Target, a DUF3148 domain-containing protein from Cyanobacteriota: MTTGPIPDETPSNLEEQLLLEQAKAGVAIEIQGTPLKPLRCSPRLVENYGGEPGDWVKMSSTNSLILDGAAVQVHWYRNRKTGQDLEFKFKREYPKAAPRNQ

Starting binder, an 88-residue minibinder: SRFGLPELTPAERRELALRVRFAREDLARSSSPRMFALARYLISLLFRRAAARPGGSPIHEAAAREVDRMDRREFKRFLREMARELAQ

Predicted starting complex, target first:
């Protein structure tokens, strides 16, 4: 059973809001997905939003925040043919040793 | 409204409400100039984006400029006004 459309995550504070705005303004890179190697989730994306499996790419902000020792970035999906951006979420990654005021 | 709330899309209104809420919470707890500047910038940016979209209104360009000129006291008063209007 395919998951239906997933809404964008809501920022929890102004700093996350800033990160999201910067990502939407193009401070971003493609990190996964090509026509030859479509995203594993491309069947779900096509079913919910249309397009073809090779059109969908996973995006990441190039900026990050340091919040409580975690690096926070924004990930989402883009249809490279239509420019549609959706399913924004905040990805939190802790380093092996927690940073001290980095 | 001189900030063009009726002219915002429903999504833009929801986003403004969120930014207003965060700004009021942060400024009630902190006198940091950095947090004030960030809150003001993000709300002004929302209006600038609304003005720039297809079908955008010049009322939002004016709103952004007005927000950018506010000092802290003016901005806090503006936030109270927006919170009241957005609750309607």

The site consists of a target loop (T10, P11, S12, N13) and the helix that follows it (L14, E15, Q17, L18, E21). The binder meets it with its first two helices. Every structure and every effect described here comes from computational prediction, not measurement.

All substitutions are in the binder. Each design is built on and compared with the parent, the best design up to that point, and its substitutions are kept only if it improves on that parent.

## Design 1: E15A and M82R

Binder E15, in helix 1, hydrogen-bonds to target Q17, while binder M82, in helix 4, has no consistent contact with the target. What happens with E15A and M82R together?

Result: A predicted gain, and this design becomes the parent. Neither new residue keeps in contact with the target, so the hydrogen bond appears dispensable. The contacts do not explain the gain, and neither substitution can be credited alone.

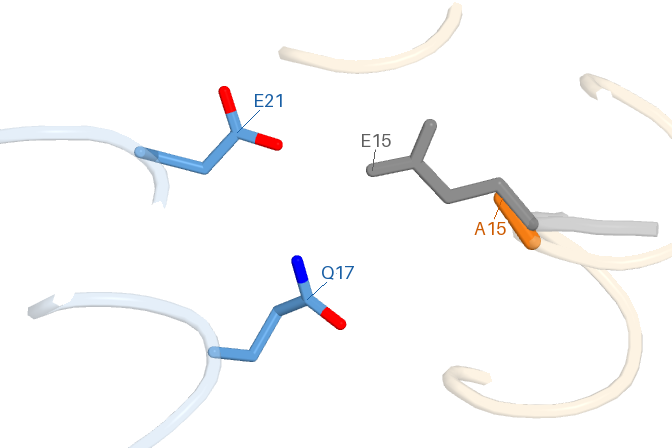
E15A near target Q17 and E21, with the old side chain in gray, the new one in orange and target residues in blue. Throughout, dashed lines are the polar contacts of just the one model drawn; the text follows the consensus of the predictions, so the two can differ.

## Design 2: D26N

Binder D26, in helix 1, grazes target L14. What does D26N, an amide in place of the acid, do?

Result: It is expected to hurt. N26 still grazes target L14, and binder M35 now rests against that leucine too. Since the shape hardly changes, the missing negative charge may be responsible.

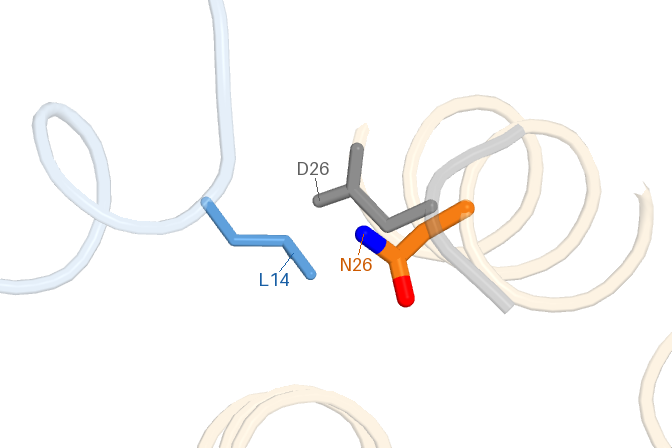
D26N beside target L14.

## Design 3: L18Q and L42V

Binder L18, in helix 1, brushes target T10. Binder L42, in helix 2, sits against target L14, Q17 and L18. How do L18Q and L42V fare together?

Result: A large predicted loss, with no reliable placement of the binder. The shorter valine may leave a gap against the target's leucines, and glutamine adds polarity, but the two effects cannot be separated.

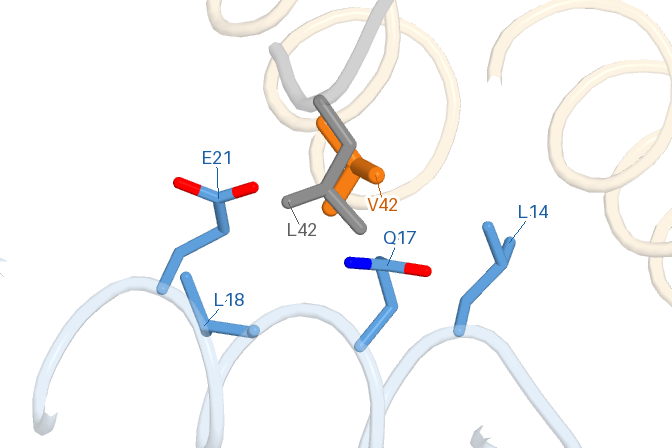
L42V with target L14, Q17, L18 and E21.

## Design 4: R19M and A23L

In helix 1, binder R19 lies along target Q17 and forms a salt bridge with target E21, while binder A23 just reaches target L14. What follows from R19M with A23L?

Result: The pair is predicted to destabilize the complex greatly, leaving its arrangement uncertain. Methionine cannot form the salt bridge, and leucine may crowd target L14. Either could account for the loss.

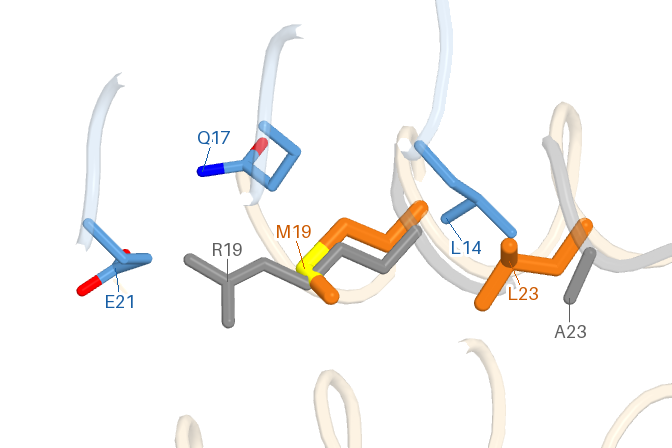
R19M and A23L overlaid on the parent's pose, with target L14, Q17 and E21.

## Design 5: D26A

Binder D26 makes only light contact with target L14. How does D26A, which trims it to a helix-friendly methyl group, compare?

Result: A predicted loss, although A26 keeps the same light contact. Both alanine and asparagine fall short, which points to the carboxylate. Target L14 begins a helix, where exposed backbone NH groups generally suit a negative charge.

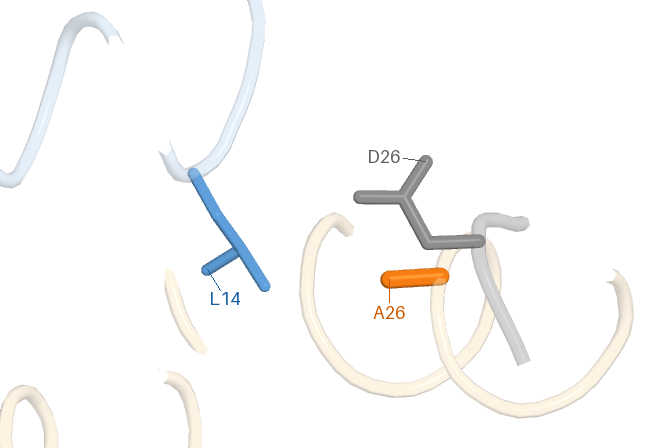
D26A beside target L14.

## Design 6: R19H and D26Q

Binder R19 contacts target Q17 and pairs with target E21, and binder D26 skims target L14. What is the effect of R19H plus D26Q?

Result: They are expected to hurt badly, and no dependable binding geometry emerges. Histidine is shorter than arginine and mostly neutral, while glutamine lacks aspartate's charge. Both changes plausibly contribute, in unknown shares.

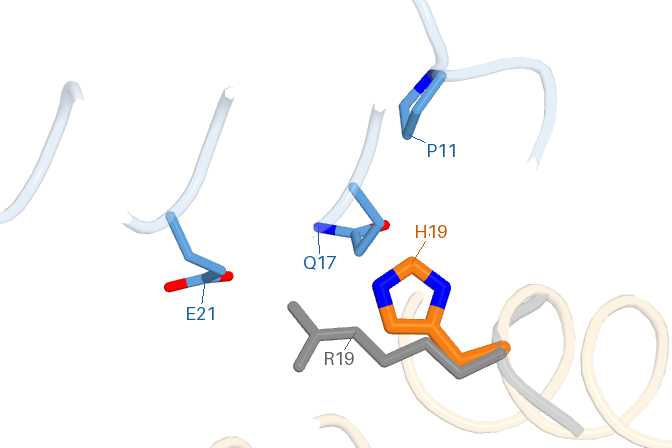
R19H overlaid on the parent's pose, with target P11, Q17 and E21.

## Design 7: F22T and D26F

Binder F22, in helix 1, covers target P11, S12, N13 and L14. One turn along, binder D26 lightly meets target L14. What if F22T and D26F move the aromatic ring between these positions?

Result: The predicted loss is large, and the binder has no convincing position on the target. Threonine may be too small to cover the loop, and the carboxylate at 26 is also gone, so the cause is unresolved.

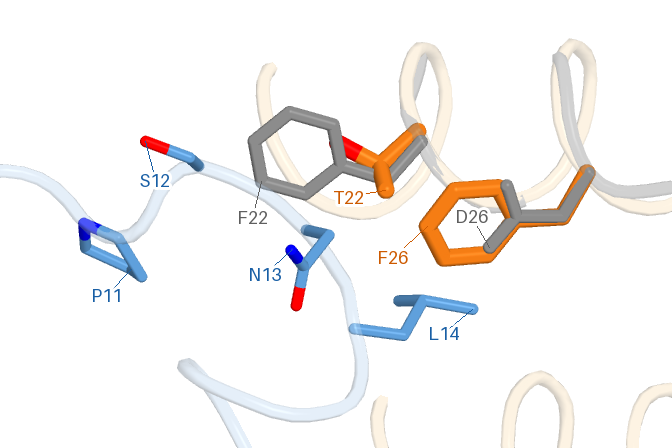
F22T and D26F overlaid on the parent's pose, with target P11, S12, N13 and L14.

## Design 8: F22H

Binder F22 lays a nonpolar ring across target P11 through L14. How does the smaller, polar ring of F22H perform?

Result: It is predicted to destabilize the complex. H22 contacts target S12, N13 and L14, but not P11, and hydrogen-bonds to Q17 and the S12 backbone. Binder R19 adds contacts with target Q17 and E21, and binder D26 presses closer to target L14. The extra hydrogen bonds probably fail to repay the cost of burying a polar ring.

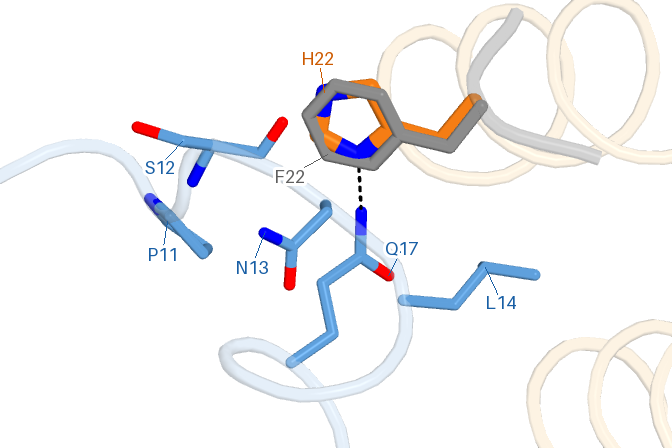
F22H with target P11, S12, N13, L14 and Q17.

## Design 9: R49Q

Binder R49, in helix 2, forms a salt bridge with target E21. What comes of R49Q, which is polar but uncharged?

Result: It is expected to help, and the parent now carries it. Q49 hydrogen-bonds to target E21. Because binder R19 already pairs with that glutamate, a neutral partner may serve better than a second positive charge.

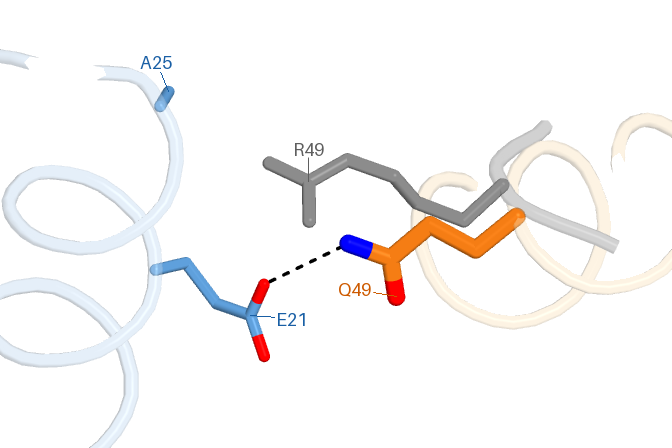
R49Q with target E21 and A25.

## Design 10: L42F

Binder L42 nestles against target L14, Q17 and L18. What does the larger hydrophobic side chain of L42F do here?

Result: A large predicted loss, with no trustworthy model of the complex. The rigid ring probably does not fit the space leucine fills. The earlier loss with valine also suggests a need for the right size, though that design had a second substitution.

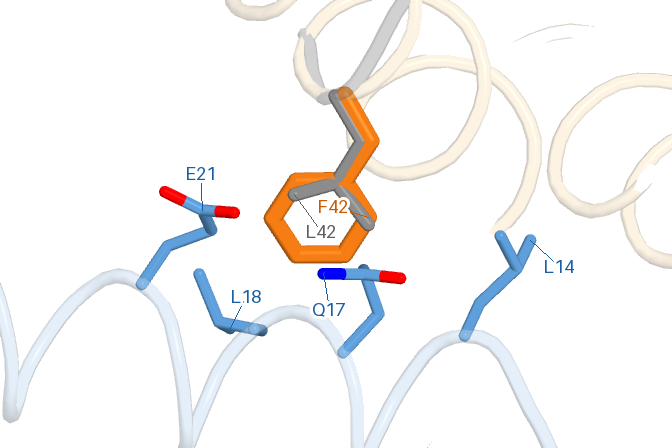
L42F overlaid on the parent's pose, with target L14, Q17, L18 and E21.

## Design 11: L38Y

Binder L38, one turn earlier in helix 2, touches target L14 and L18. How does L38Y compare?

Result: Tyrosine is expected to hurt severely, and the binder's placement becomes uncertain. A bulky aromatic ring is likely a poor match for the close fit between these leucines.

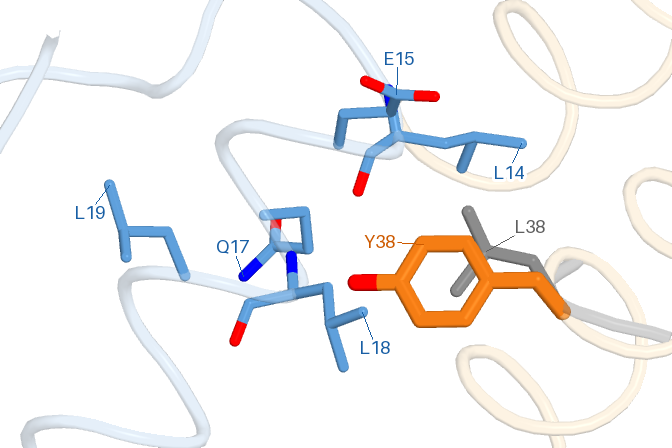
L38Y overlaid on the parent's pose, with target L14, E15, Q17, L18 and L19.

## Design 12: R19Y

Binder R19 runs past target Q17 to its salt bridge with target E21. What happens with R19Y, which offers a ring and a hydroxyl?

Result: It is predicted to destabilize the complex sharply, with no clear docking arrangement. This isolates position 19 and agrees with the designs containing methionine or histidine there. Arginine's reach and positive charge both seem to matter.

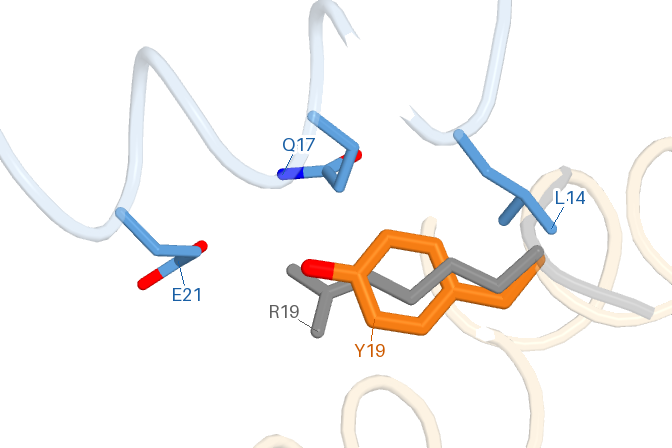
R19Y overlaid on the parent's pose, with target L14, Q17 and E21.

## Design 13: A23E

Binder A23 makes glancing contact with target L14. What is the effect of lengthening and charging it with A23E?

Result: The predicted loss is large, and the binder cannot be placed with confidence. Glutamate puts bulk and charge beside a hydrophobic residue. Taken with the design containing A23L, this suggests there is room for only a small side chain.

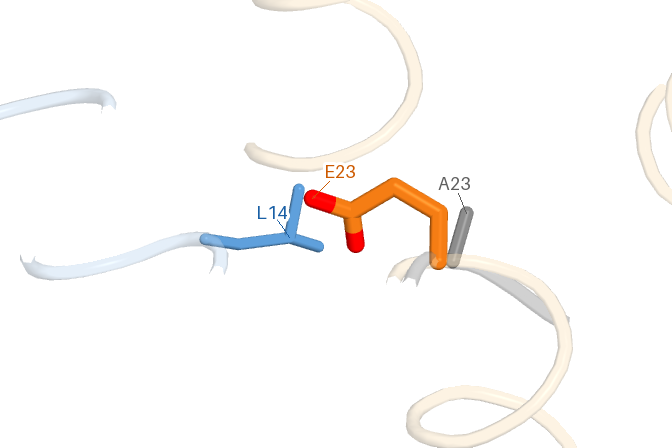
A23E overlaid on the parent's pose, with target L14.

## Design 14: F22L

Binder F22 spans target P11, S12, N13 and L14. How does F22L, smaller and still nonpolar, fare?

Result: A predicted gain makes this the new parent. L22 contacts target S12, N13 and L14 but gives up P11, which binder L18 now reaches. Binder A23 settles against target L14, and binder D26 against target N13. Leucine may let helix 1 sit closer without introducing the polarity of histidine or threonine.

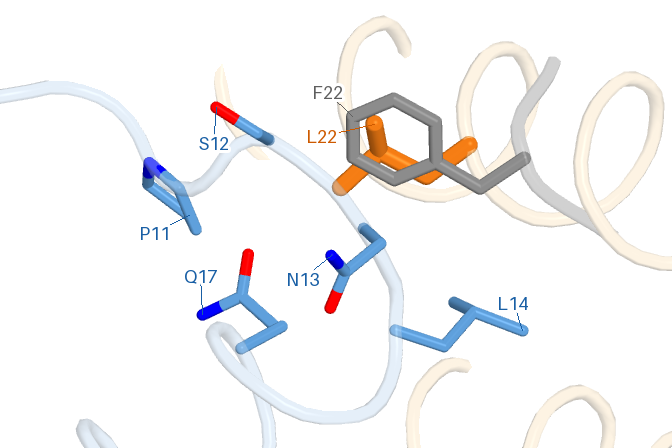
F22L with target P11, S12, N13, L14 and Q17.

## Design 15: V67I

Binder V67, in helix 3, has no lasting contact with the target. What does the extra carbon of V67I do?

Result: The prediction is essentially unchanged, so the parent keeps valine. I67 also stays clear of the target, as fits a conservative change away from the interface.

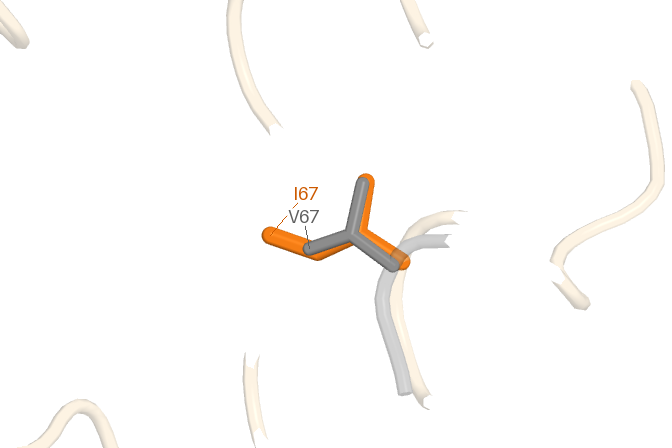
Close-up of V67I, with no target residue near enough to be drawn.

## Design 16: A15D

Binder A15, in helix 1, makes no regular contact with the target. What follows when A15D puts an acid back at this position?

Result: The predicted effect is about neutral, and alanine stays. D15 lies near the like charge of target E21 without an evident penalty, perhaps because solvent screens the repulsion.

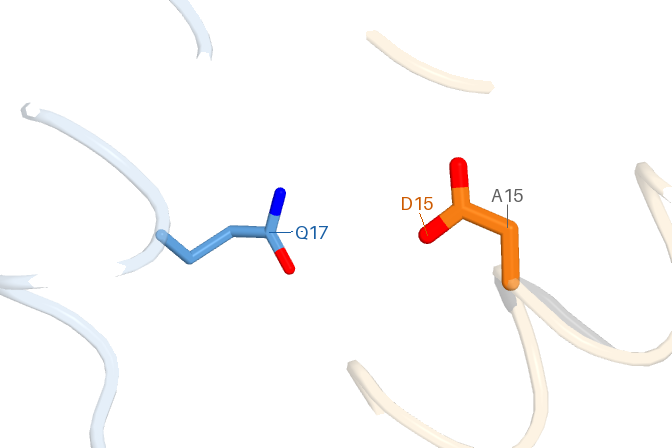
A15D near target Q17.

## Design 17: D26H and L38F

In the current parent, binder D26 contacts target N13 and L14 and hydrogen-bonds to the L14 backbone. Binder L38 lies against target L14, E15 and L18. How do D26H and L38F do together?

Result: They are expected to hurt greatly. H26 retains only a contact with target L14, without the hydrogen bond, and F38 touches only target L18. Binder L22 also loses target S12, binder A23 loses target L14, and binder Q49 loses its bond to target E21. The two rings may pry the interface apart, though neither can be blamed alone.

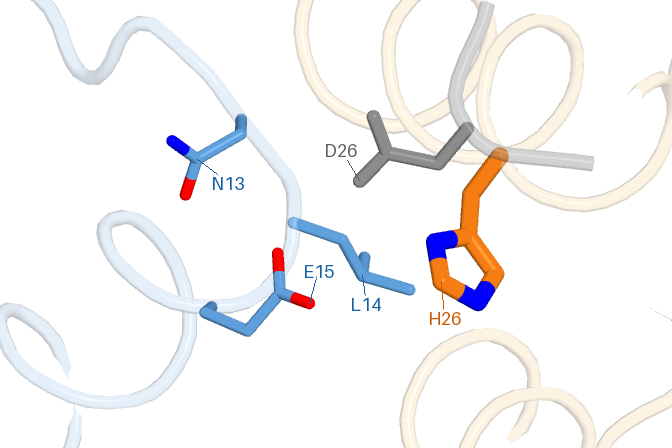
D26H with target N13, L14 and E15.

## What this target wants

The best overall is design 14, which carries E15A, F22L, R49Q and M82R. Its modelled interface is a confident one and represents a large predicted gain over the start.

Final binder: SRFGLPELTPAERRALALRVRLAREDLARSSSPRMFALARYLISLLFRQAAARPGGSPIHEAAAREVDRMDRREFKRFLRERARELAQ

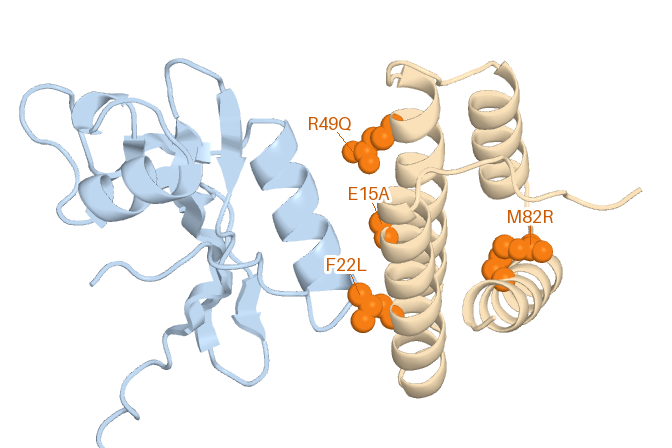
The whole final complex, with the target in pale blue, the binder in pale orange and side chains that differ from the start as orange spheres.

The predictions favor a snug, aliphatic surface around target L14 and L18, formed by binder L22, L38 and L42, with a small alanine at 23. Binder L18 covers target T10 and P11, though it is never changed alone.

Around that core, they favor specific polar partners: aspartate at binder 26 for the backbone of target L14, arginine at 19 for target E21, and neutral glutamine at 49 for the same glutamate. Binder R34 pairs with target E15 and binder L45 rests against target E21, but neither is tested. Binder positions 15 and 67 tolerate the changes tried.

The predictions argue against aromatic rings at binder 38 or 42, a polar residue at 22, a larger one at 23, and replacing R19 or D26. On this target, close fit appears to count for more than added bulk or extra hydrogen bonds.